Interviewer: The target is a bacterial lactamase: MEITYLGHSSFRIKGKKNIVVTDPYGDEVGFKMPRVTADIVTISHQHHDHNNITAIRGTTKRKDPFIVDGPGEYEIGDVSIFGIASYHHKSSGGKRGENTIYLISFDGLRLAHLGDLGQKLNEAQLEQLNGVDILFTPVGGTFTIDDNEAVEVIGQIEPRIIIPMHYLAPGMKKDFGIKITVNDFLKAIGEEGNKTKDRLIVSKDKLPPEREIVVLKRKS

The starting design is a 67-residue minibinder: MPKYYVYIDDDGNGKPAPPSDLEPEEYKLVETREEAREVKKKIKEETGKENVIVAKLTEEEEEELRR

This is the structural model for those sequences.
């Protein structure tokens, strides 16, 4: 399996037979979503202004990628997808924005993409996230969990590999509102000096024996 | 009580089809995820089509099928 970072919360997860792209983003972030191919696209939250699905082309198997944009259970090709309901912001006394956590399984690996998770996981959510190998977690704060809350969520899930996302990065628009950097997260989890990688190549039999933080460089 | 349905996404257009958008002949109802995978495998073998989708019924869809 090959994992590349497209920016913000978007990853291209290339398996042996199928390709999944998560959360394609719009120009509001401040850098451009790369044009890539996928069999499946997951969308963790309903943000009509972030509709950059047109940057994602189908493969030889599909004219357009299969779009999963909410809670549910699907199997497309060899990929199993579970969408778990959550919220991307705590609102005291008001409506919360909807968010979907995706559990994505293929090539013998279980991946969890938390989307814009706004609070620590409850017991019911944790029961569905058992046996996660690779975790994509927001760390940027503001409307999502922050760096310290992400450390707690990592402890709840106990994944083998952690990939931070949704953080303040060079080229991001200041009015987008994210203030916490990936280095702030690395400090919070005791991984200062962790170096970025261009991609992650992983298989079930080659998972690290202990927890590993993998910071991916955004492809442009 | 059926929990899953299996259908062919002939158009490959990327949008999920709920049972209400399908004719009864266009999908198969099953009780378990394992049964759904077996039906999917059989459909792929018999038709050669790759765009076979397994989806879980919503509570509302389960209720509609009970009528």
């Amino acid at each position: 399996m090959e994992i590349t970072y497209l920016g913000h919360s978007s990853f291209r997860i290339k398996g042996k037979k199928n390709i999944v792209v998560t959360d394609p983003y719009g120009d509001e972030v401040g850098f451009k979503m790369p044009r890539v191919t996928a069999d499946i696209v997951t969308i963790s939250h309903q943000h009509h202004d972030h509709n950059n699905i047109t940057a994602i082309r189908g493969t030889t198997k599909r004219k357009d990628p299969f779009i999963v944009d909410g809670p549910g259970e699907y199997e497309i090709g060899d990929v199993s997808i579970f969408g778990i309901a959550s919220y991307h912001h705590k609102s005291s006394g008001g409506k919360r924005g909807e968010n979907t956590i995706y559990l994505i399984s293929f090539d013998g690996l279980r991946l969890a993409h938390l989307g814009d998770l706004g609070q620590k996981l409850n017991e019911a959510q944790l029961e569905q996230l058992n046996g996660v190998d690779i975790l994509f977690t927001p760390v940027g704060g503001t409307f999502t969990i922050d760096d310290n809350e992400a450390v707690e969520v990592i402890g709840q899930i106990e994944p083998r590999i952690i990939i931070p996302m949704h953080y303040l990065a060079p080229g991001m628009k200041k009015d987008f509102g994210i203030k916490i950097t990936v280095n702030d997260f690395l400090k919070a989890i005791g991984e200062e000096g962790n170096k970025t990688k261009d991609r992650l190549i992983v298989s079930k039999d080659k998972l690290p024996p202990e927890r590993e933080i993998v910071v991916l460089k955004r492809k442009s | 009580m059926p929990k899953y349905y299996v259908y062919i996404d002939d158009d490959g257009n990327g949008k999920p089809a709920p049972p209400s958008d399908l004719e009864p002949e266009e999908y198969k109802l099953v009780e378990t995820r394992e049964e759904a995978r077996e039906v999917k495998k059989k459909i792929k073998e018999e038709t050669g089509k790759e765009n076979v989708i397994v989806a879980k019924l919503t509570e509302e869809e389960e209720e509609e099928l009970r009528r």

Designer: Every structure and outcome here is a computed prediction, not a measurement.

Interviewer: Take Pro16→Ala + Ile53→Val + Ala55→Asp. The binder's loop residue Pro16 rests on target Phe66 and Tyr74. In its third strand, Ile53 meets target Phe66 and Ile76, and Ala55 meets target Tyr74. Is this design at least as good as the start?

Designer: No, it is predicted to fall far short, with no reliable placement on the target. Trimming two nonpolar side chains and putting a charge against an aromatic ring could each spoil the packing. The starting design remains the parent.

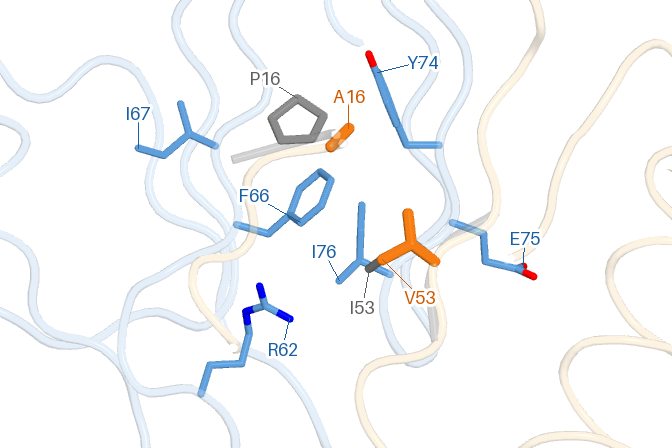
Ile53→Val and Pro16→Ala are overlaid on the parent's pose near target Phe66, Tyr74 and Ile76, with old side chains gray, new ones orange and target residues blue. Only one of the repeated predictions is pictured each time, with dashes for its possible hydrogen bonds; some don't hold up in repeat predictions, and the text doesn't count them.

Interviewer: Loop residue Asn13 has no steady contact, while Arg37, on the first helix, forms a salt bridge with target Glu75 and hydrogen-bonds to target Ser80. True or false: Asn13→Gln + Arg37→Gly would cost predicted binding.

Designer: True, predicted binding drops sharply and the pose becomes uncertain. Glycine probably removes a useful charge pair and may loosen the helix. The parent stays.

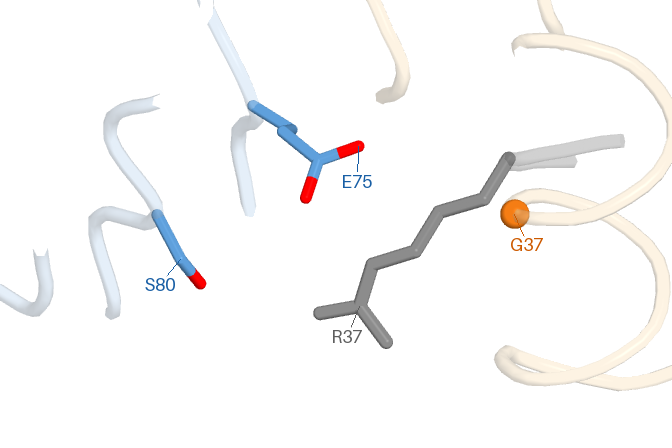
Arg37→Gly is shown with target Glu75 and Ser80.

Interviewer: Tyr4, in the first strand, hydrogen-bonds to target Glu73. Lys56, in the third, pairs with that glutamate through both backbone and charge. Could Tyr4→Phe + Lys56→Met boost predicted binding?

Designer: No, it is predicted to reduce binding, so neither is kept. Both new side chains touch target Glu73 and the backbone bond survives, but the hydroxyl bond and salt bridge vanish. Binder Arg33 also loses target Ser80 and Phe82. The carboxylate seems to prefer polar company.

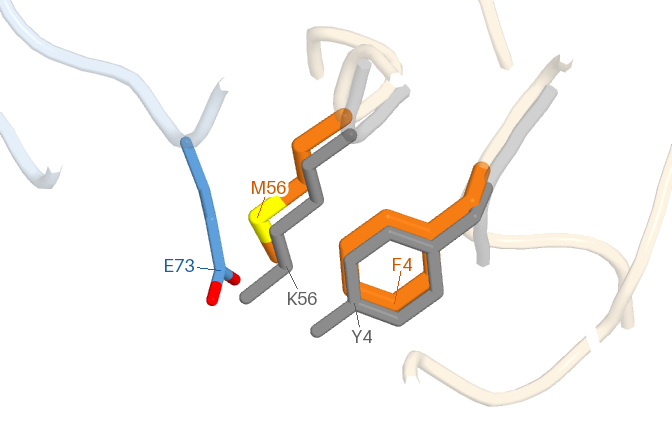
Lys56→Met and Tyr4→Phe appear with target Glu73.

Interviewer: Tyr7, in the first strand, grazes target Phe66, and loop residue Gly14 makes a backbone hydrogen bond with target Ile67. Can I order Tyr7→Phe + Gly14→Ala without expecting to lose binding?

Designer: No, binding is expected to drop, and the parent stands. Ala14 keeps the backbone bond, but Phe7 has no steady contact and binder Arg37 loses target Ser80. The loop may need glycine's flexibility, though the contacts explain little.

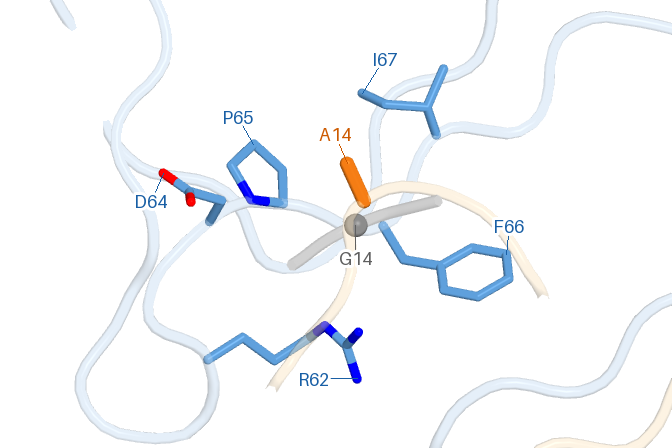
Gly14→Ala is drawn beside target Pro65, Phe66 and Ile67.

Interviewer: On the first helix, Arg33 forms a salt bridge with target Glu73 and also contacts target Tyr74, Ser80 and Phe82. Lys40 hydrogen-bonds to the backbone of target Gly77. Does Arg33→Lys + Lys40→Asp raise, lower or preserve predicted binding?

Designer: It raises predicted binding, and this becomes the parent. Lys33 bridges both target Glu73 and Glu75 and still bonds to target Ser80. That double pairing may outweigh Asp40's like charge near target Glu75 and the polar contacts lost by binder Tyr4, Arg37 and Lys56. Neither change is seen alone, however.

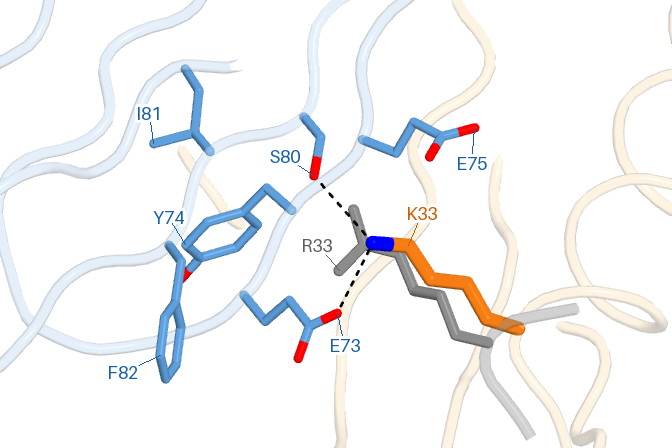
Arg33→Lys is shown with target Glu73, Glu75 and Ser80.

Interviewer: Arg37 lies against target Glu75 and pairs with its charge, while Val54, in the third strand, touches it and bonds to its backbone. How does Arg37→Met + Val54→Tyr affect the computed favourability of binding?

Designer: It goes down steeply in the prediction, leaving no trustworthy pose, so both are dropped. Methionine cannot form the salt bridge, and tyrosine may crowd the paired strands.

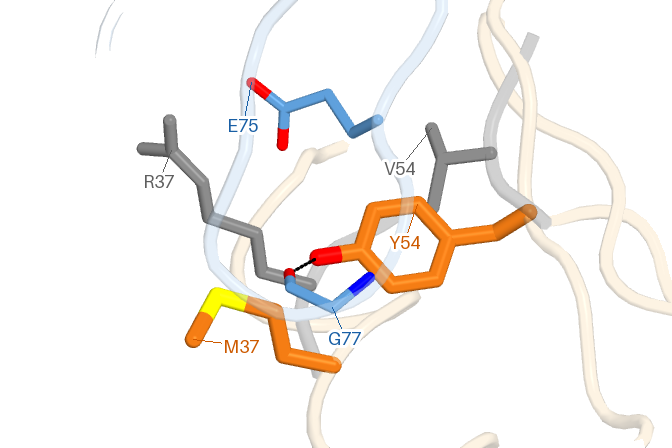
Val54→Tyr and Arg37→Met appear near target Glu75 and Gly77.

Interviewer: Now Asn13→Asp + Val54→Ile + Ala55→Val. Asn13 has no lasting contact, Val54 meets target Glu75, and Ala55 rests on target Tyr74. Does this match the parent?

Designer: Yes, it is predicted to surpass it, and all three carry forward. Ile54 and Val55 keep those partners, and Asp13 still has none. Binder Lys33 now lies against target Glu75, while binder Asn51 leaves target Arg62. Slightly larger, beta-branched side chains plausibly steady the strand and fill the interface.

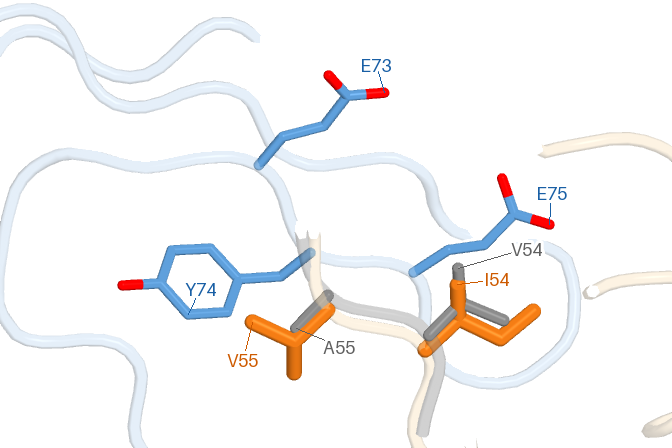
Val54→Ile and Ala55→Val are drawn with target Glu73, Tyr74 and Glu75.

Interviewer: Helix residue Lys44 sits near the like-charged target Lys17. Ile53 contacts target Phe66 and Ile76, and Ile54 contacts target Glu75. True or false: Lys44→Leu + Ile53→Ala + Ile54→Ala would cost predicted binding.

Designer: True, predicted binding falls, and the parent stays. Leu44 has no steady contact, Ala53 loses target Ile76, and Ala54 keeps only its backbone bond. Thinner packing seems to outweigh the relieved repulsion and new contacts with target Arg62 and Glu73.

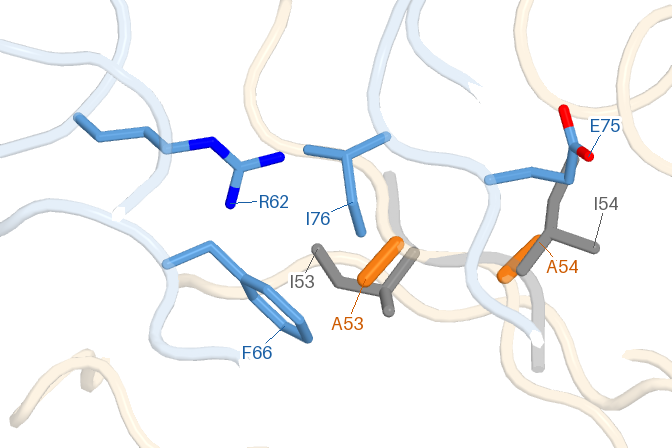
Ile53→Ala and Ile54→Ala are shown with target Phe66, Glu75 and Ile76.

Interviewer: In the binder's loops, Asp9 forms a salt bridge with target Arg62, Lys15 brushes target Phe66 and Ile67, and Glu50 brushes target Lys61 and Arg62. Could Asp9→Asn + Lys15→Pro + Glu50→Phe strengthen modelled binding?

Designer: No, modelled binding weakens greatly, with no dependable pose, so none is kept. Two acids disappear beside a basic target loop, and proline may distort the backbone next to binder Gly14.

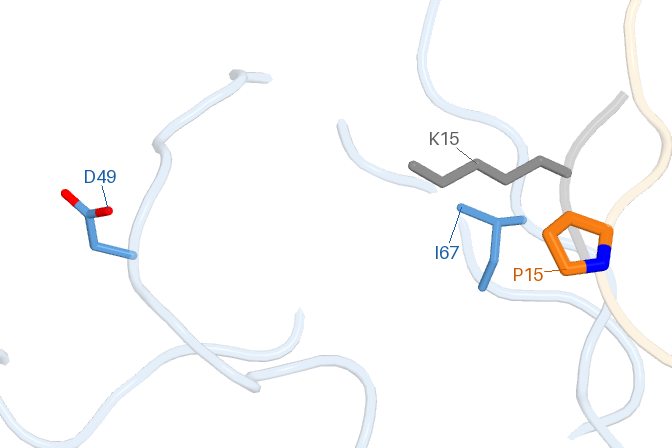
Lys15→Pro appears with target Asp49 and Ile67.

Interviewer: Loop residue Gly12 grazes target Asp64, Asp40 grazes target Gly77, and Val55 sits on target Tyr74. Is Gly12→Tyr + Asp40→Leu + Val55→Phe safe to order?

Designer: No, binding is expected to drop a long way, and the parent stands. The binder finds no convincing placement. All three add bulk, and the aromatic rings may not fit.

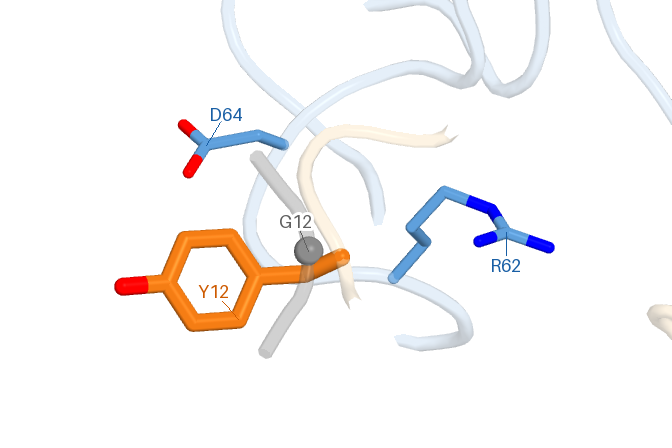
Gly12→Tyr is drawn near target Arg62 and Asp64.

Interviewer: Lys33 bridges target Glu73 and Glu75 and bonds to target Ser80, while Arg37 pairs with target Glu75. Does Lys33→Arg + Arg37→Asn raise, lower or preserve predicted binding?

Designer: It lowers predicted binding greatly, so both are dropped. Arg33 keeps both salt bridges but loses target Ser80, and Asn37 hardly reaches target Glu75, which now has binder Asp40's like charge nearby. Since arginine at 33 is tolerated in the starting design, I suspect position 37 more.

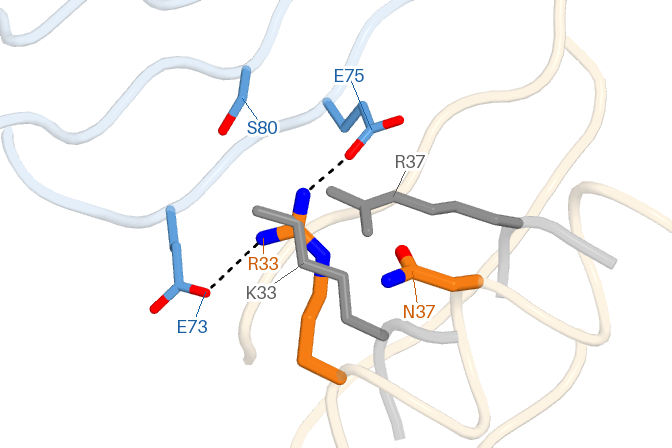
Lys33→Arg and Arg37→Asn are shown with target Glu73, Glu75 and Ser80.

Interviewer: Ile53 nestles against target Phe66 and Ile76. Lys56 lies along target Glu73 and bonds to its backbone. What does Ile53→Tyr + Lys56→Asn do to the computed favourability of binding?

Designer: It falls sharply in the prediction, and no pose is credible. Tyrosine may overfill the nonpolar patch, while asparagine is short, uncharged and less suited to a strand. The parent stays.

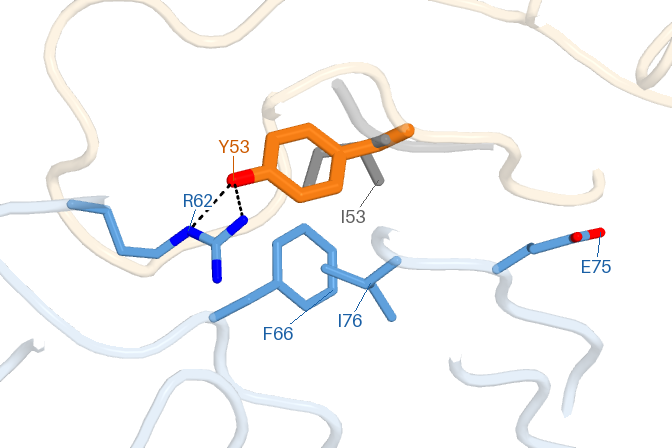
Ile53→Tyr appears among target Arg62, Phe66, Glu75 and Ile76.

Interviewer: Lys3, in the first strand, has no steady target contact, and Pro16 rests on target Phe66 and Tyr74. Does Lys3→Glu + Pro16→Arg at least equal the parent?

Designer: Yes, it is predicted to do better, and becomes the new parent. Glu3 has no steady contact either, and Arg16 only skims the two rings, so the contacts do not explain the gain.

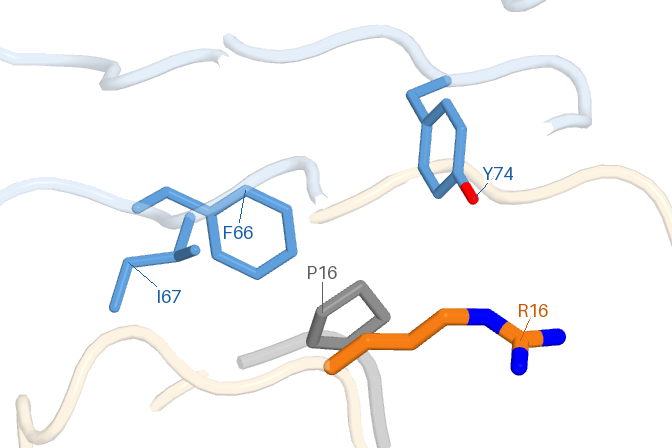
Pro16→Arg is drawn with target Phe66, Ile67 and Tyr74.

Interviewer: Tyr4 touches and hydrogen-bonds to target Glu73, and Lys33 engages target Glu73, Glu75 and Ser80. True or false: Tyr4→Lys + Lys33→Val would cost predicted binding.

Designer: True, the predicted loss is large and the pose unresolved, so neither is kept. Valine cannot pair with the glutamates, and a lysine at 4 apparently cannot compensate.

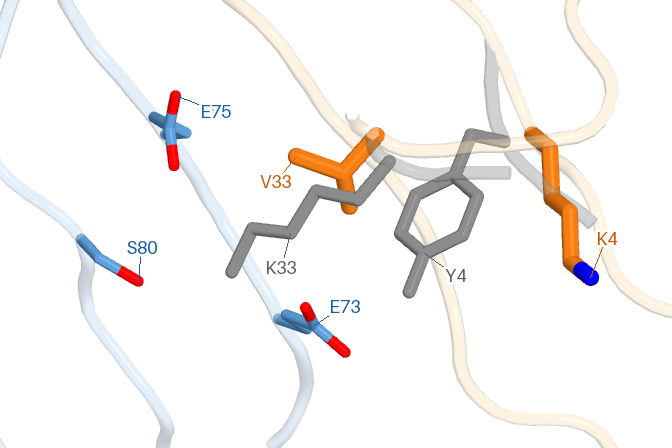
Lys33→Val and Tyr4→Lys are overlaid on the parent's pose near target Glu73, Glu75 and Ser80.

Interviewer: Arg37 pairs with target Glu75, and Val52, in the third strand, lightly touches target Glu75, Ile76 and Gly77. Could Arg37→Lys + Val52→Ile boost modelled binding?

Designer: No, modelled binding weakens, and the parent stands. Ile52 touches as lightly as valine, but Lys37 loses the salt bridge, and binder Lys33 no longer lies against target Glu75. Arginine's reach probably matters as well as its charge.

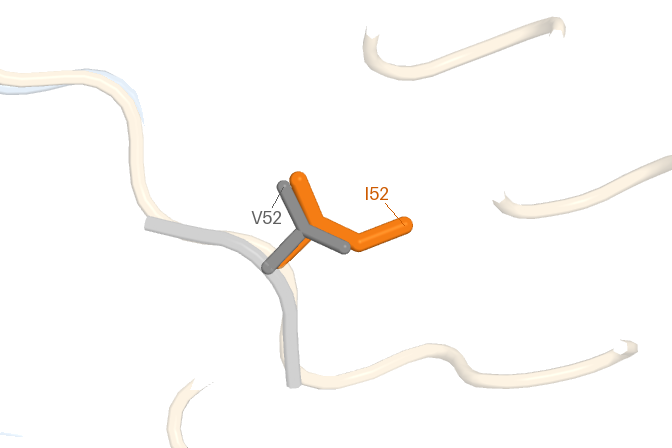
Val52→Ile is shown, with no target residue close enough to draw.

Interviewer: Gly14 bonds to the backbone of target Ile67, and Arg16 skims target Phe66 and Tyr74. Can I order Gly14→Asn + Arg16→Gly without expecting to lose binding?

Designer: No, binding is expected to drop steeply, so both are discarded. Asn14 loses the backbone bond, and Gly16 just brushes target Phe66 and Ile67. The binder shifts, loosening its packing on target Glu73 and Glu75. Moving the glycine may reshape a loop that helps position it.

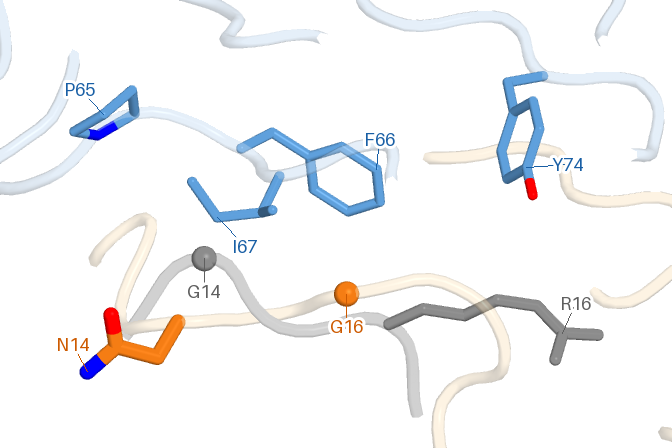
Gly14→Asn and Arg16→Gly appear with target Phe66, Ile67 and Tyr74.

Interviewer: Asp13 grazes target Asp64, Pro65 and Ile67, Arg37 pairs with target Glu75, and Lys56 runs along target Glu73. Does Asp13→Ser + Arg37→Gln + Lys56→Glu raise, lower or preserve predicted binding?

Designer: It lowers predicted binding greatly, and the parent stays. The binder docks differently: Glu56 pairs with target Arg62 and the backbone of target Glu75, Gln37 drifts toward target Ile67 and Asp69, and Ser13 loses contact. Removing two positive charges and adding an acid probably disfavours the original fit.

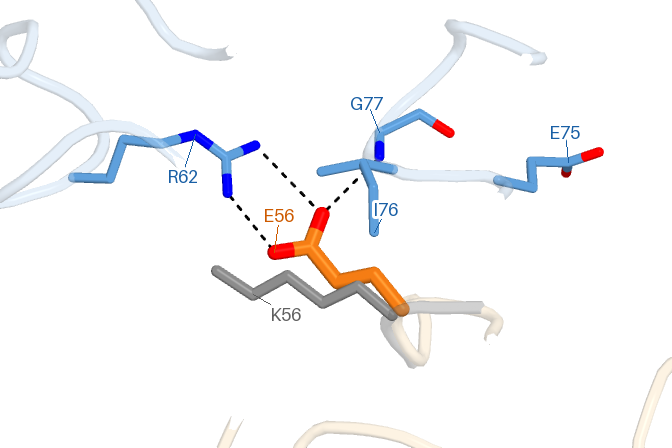
Lys56→Glu is shown with the old binder laid onto the new pose, near target Arg62, Glu75, Ile76 and Gly77.

Interviewer: Gly12 brushes target Lys63 and Asp64, and Lys33 bridges target Glu73 and Glu75. How does Gly12→Ala + Lys33→Glu affect the computed favourability of binding?

Designer: It is predicted to go far down, so neither is kept. Ala12 makes the same faint contacts, but Glu33 faces two like charges. Repulsion is the likely cause, despite regained salt bridges at binder Asp9 and Lys56.

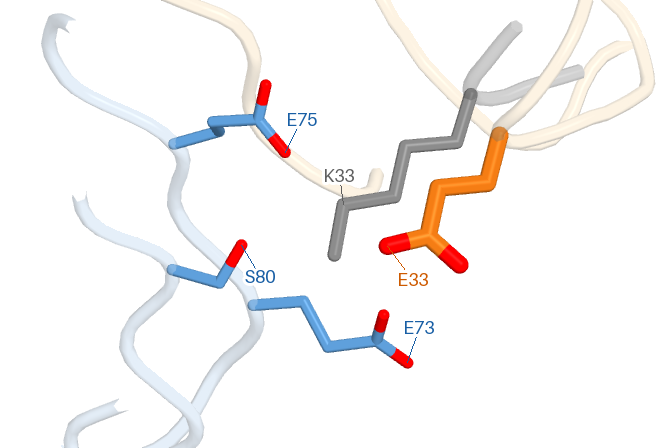
Lys33→Glu is drawn with target Glu73, Glu75 and Ser80.

Interviewer: Which design is best overall?

Designer: The one carrying Lys3→Glu + Asn13→Asp + Pro16→Arg + Arg33→Lys + Lys40→Asp + Val54→Ile + Ala55→Val. It is predicted to bind far better than the start, with a confidently modelled interface.

Its sequence is: MPEYYVYIDDDGDGKRAPPSDLEPEEYKLVETKEEAREVDKKIKEETGKENVIIVKLTEEEEEELRR

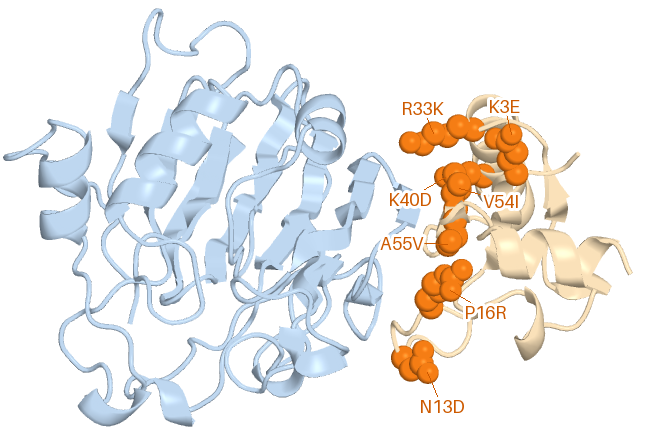
The whole final complex shows the target in pale blue, the binder in pale orange and the side chains that differ from the start as orange spheres.

Interviewer: What does this target want from a binder?

Designer: The predictions favor a strand that pairs, through binder Ile54 and Lys56, with the backbone of target Glu75 and Glu73. Its side chains do best as medium-sized, branched and nonpolar: Ile53 on target Phe66 and Ile76, Ile54 on target Glu75, and Val55 on target Tyr74.

Around the two target glutamates, they favor positive and hydrogen-bonding groups: binder Lys33 between them, Arg37 on target Glu75, and Tyr4 and Lys56 on target Glu73. At the edges, binder Gly14 bonds to target Ile67 and the backbone of binder Glu50 to target Arg62.

They argue against acidic or neutral replacements at binder 33, 37 and 56, even lysine at 37, aromatic bulk at 53 to 55, shrinking 53 or 54, and replacing Gly14. Because every design combines changes, each single preference remains an inference.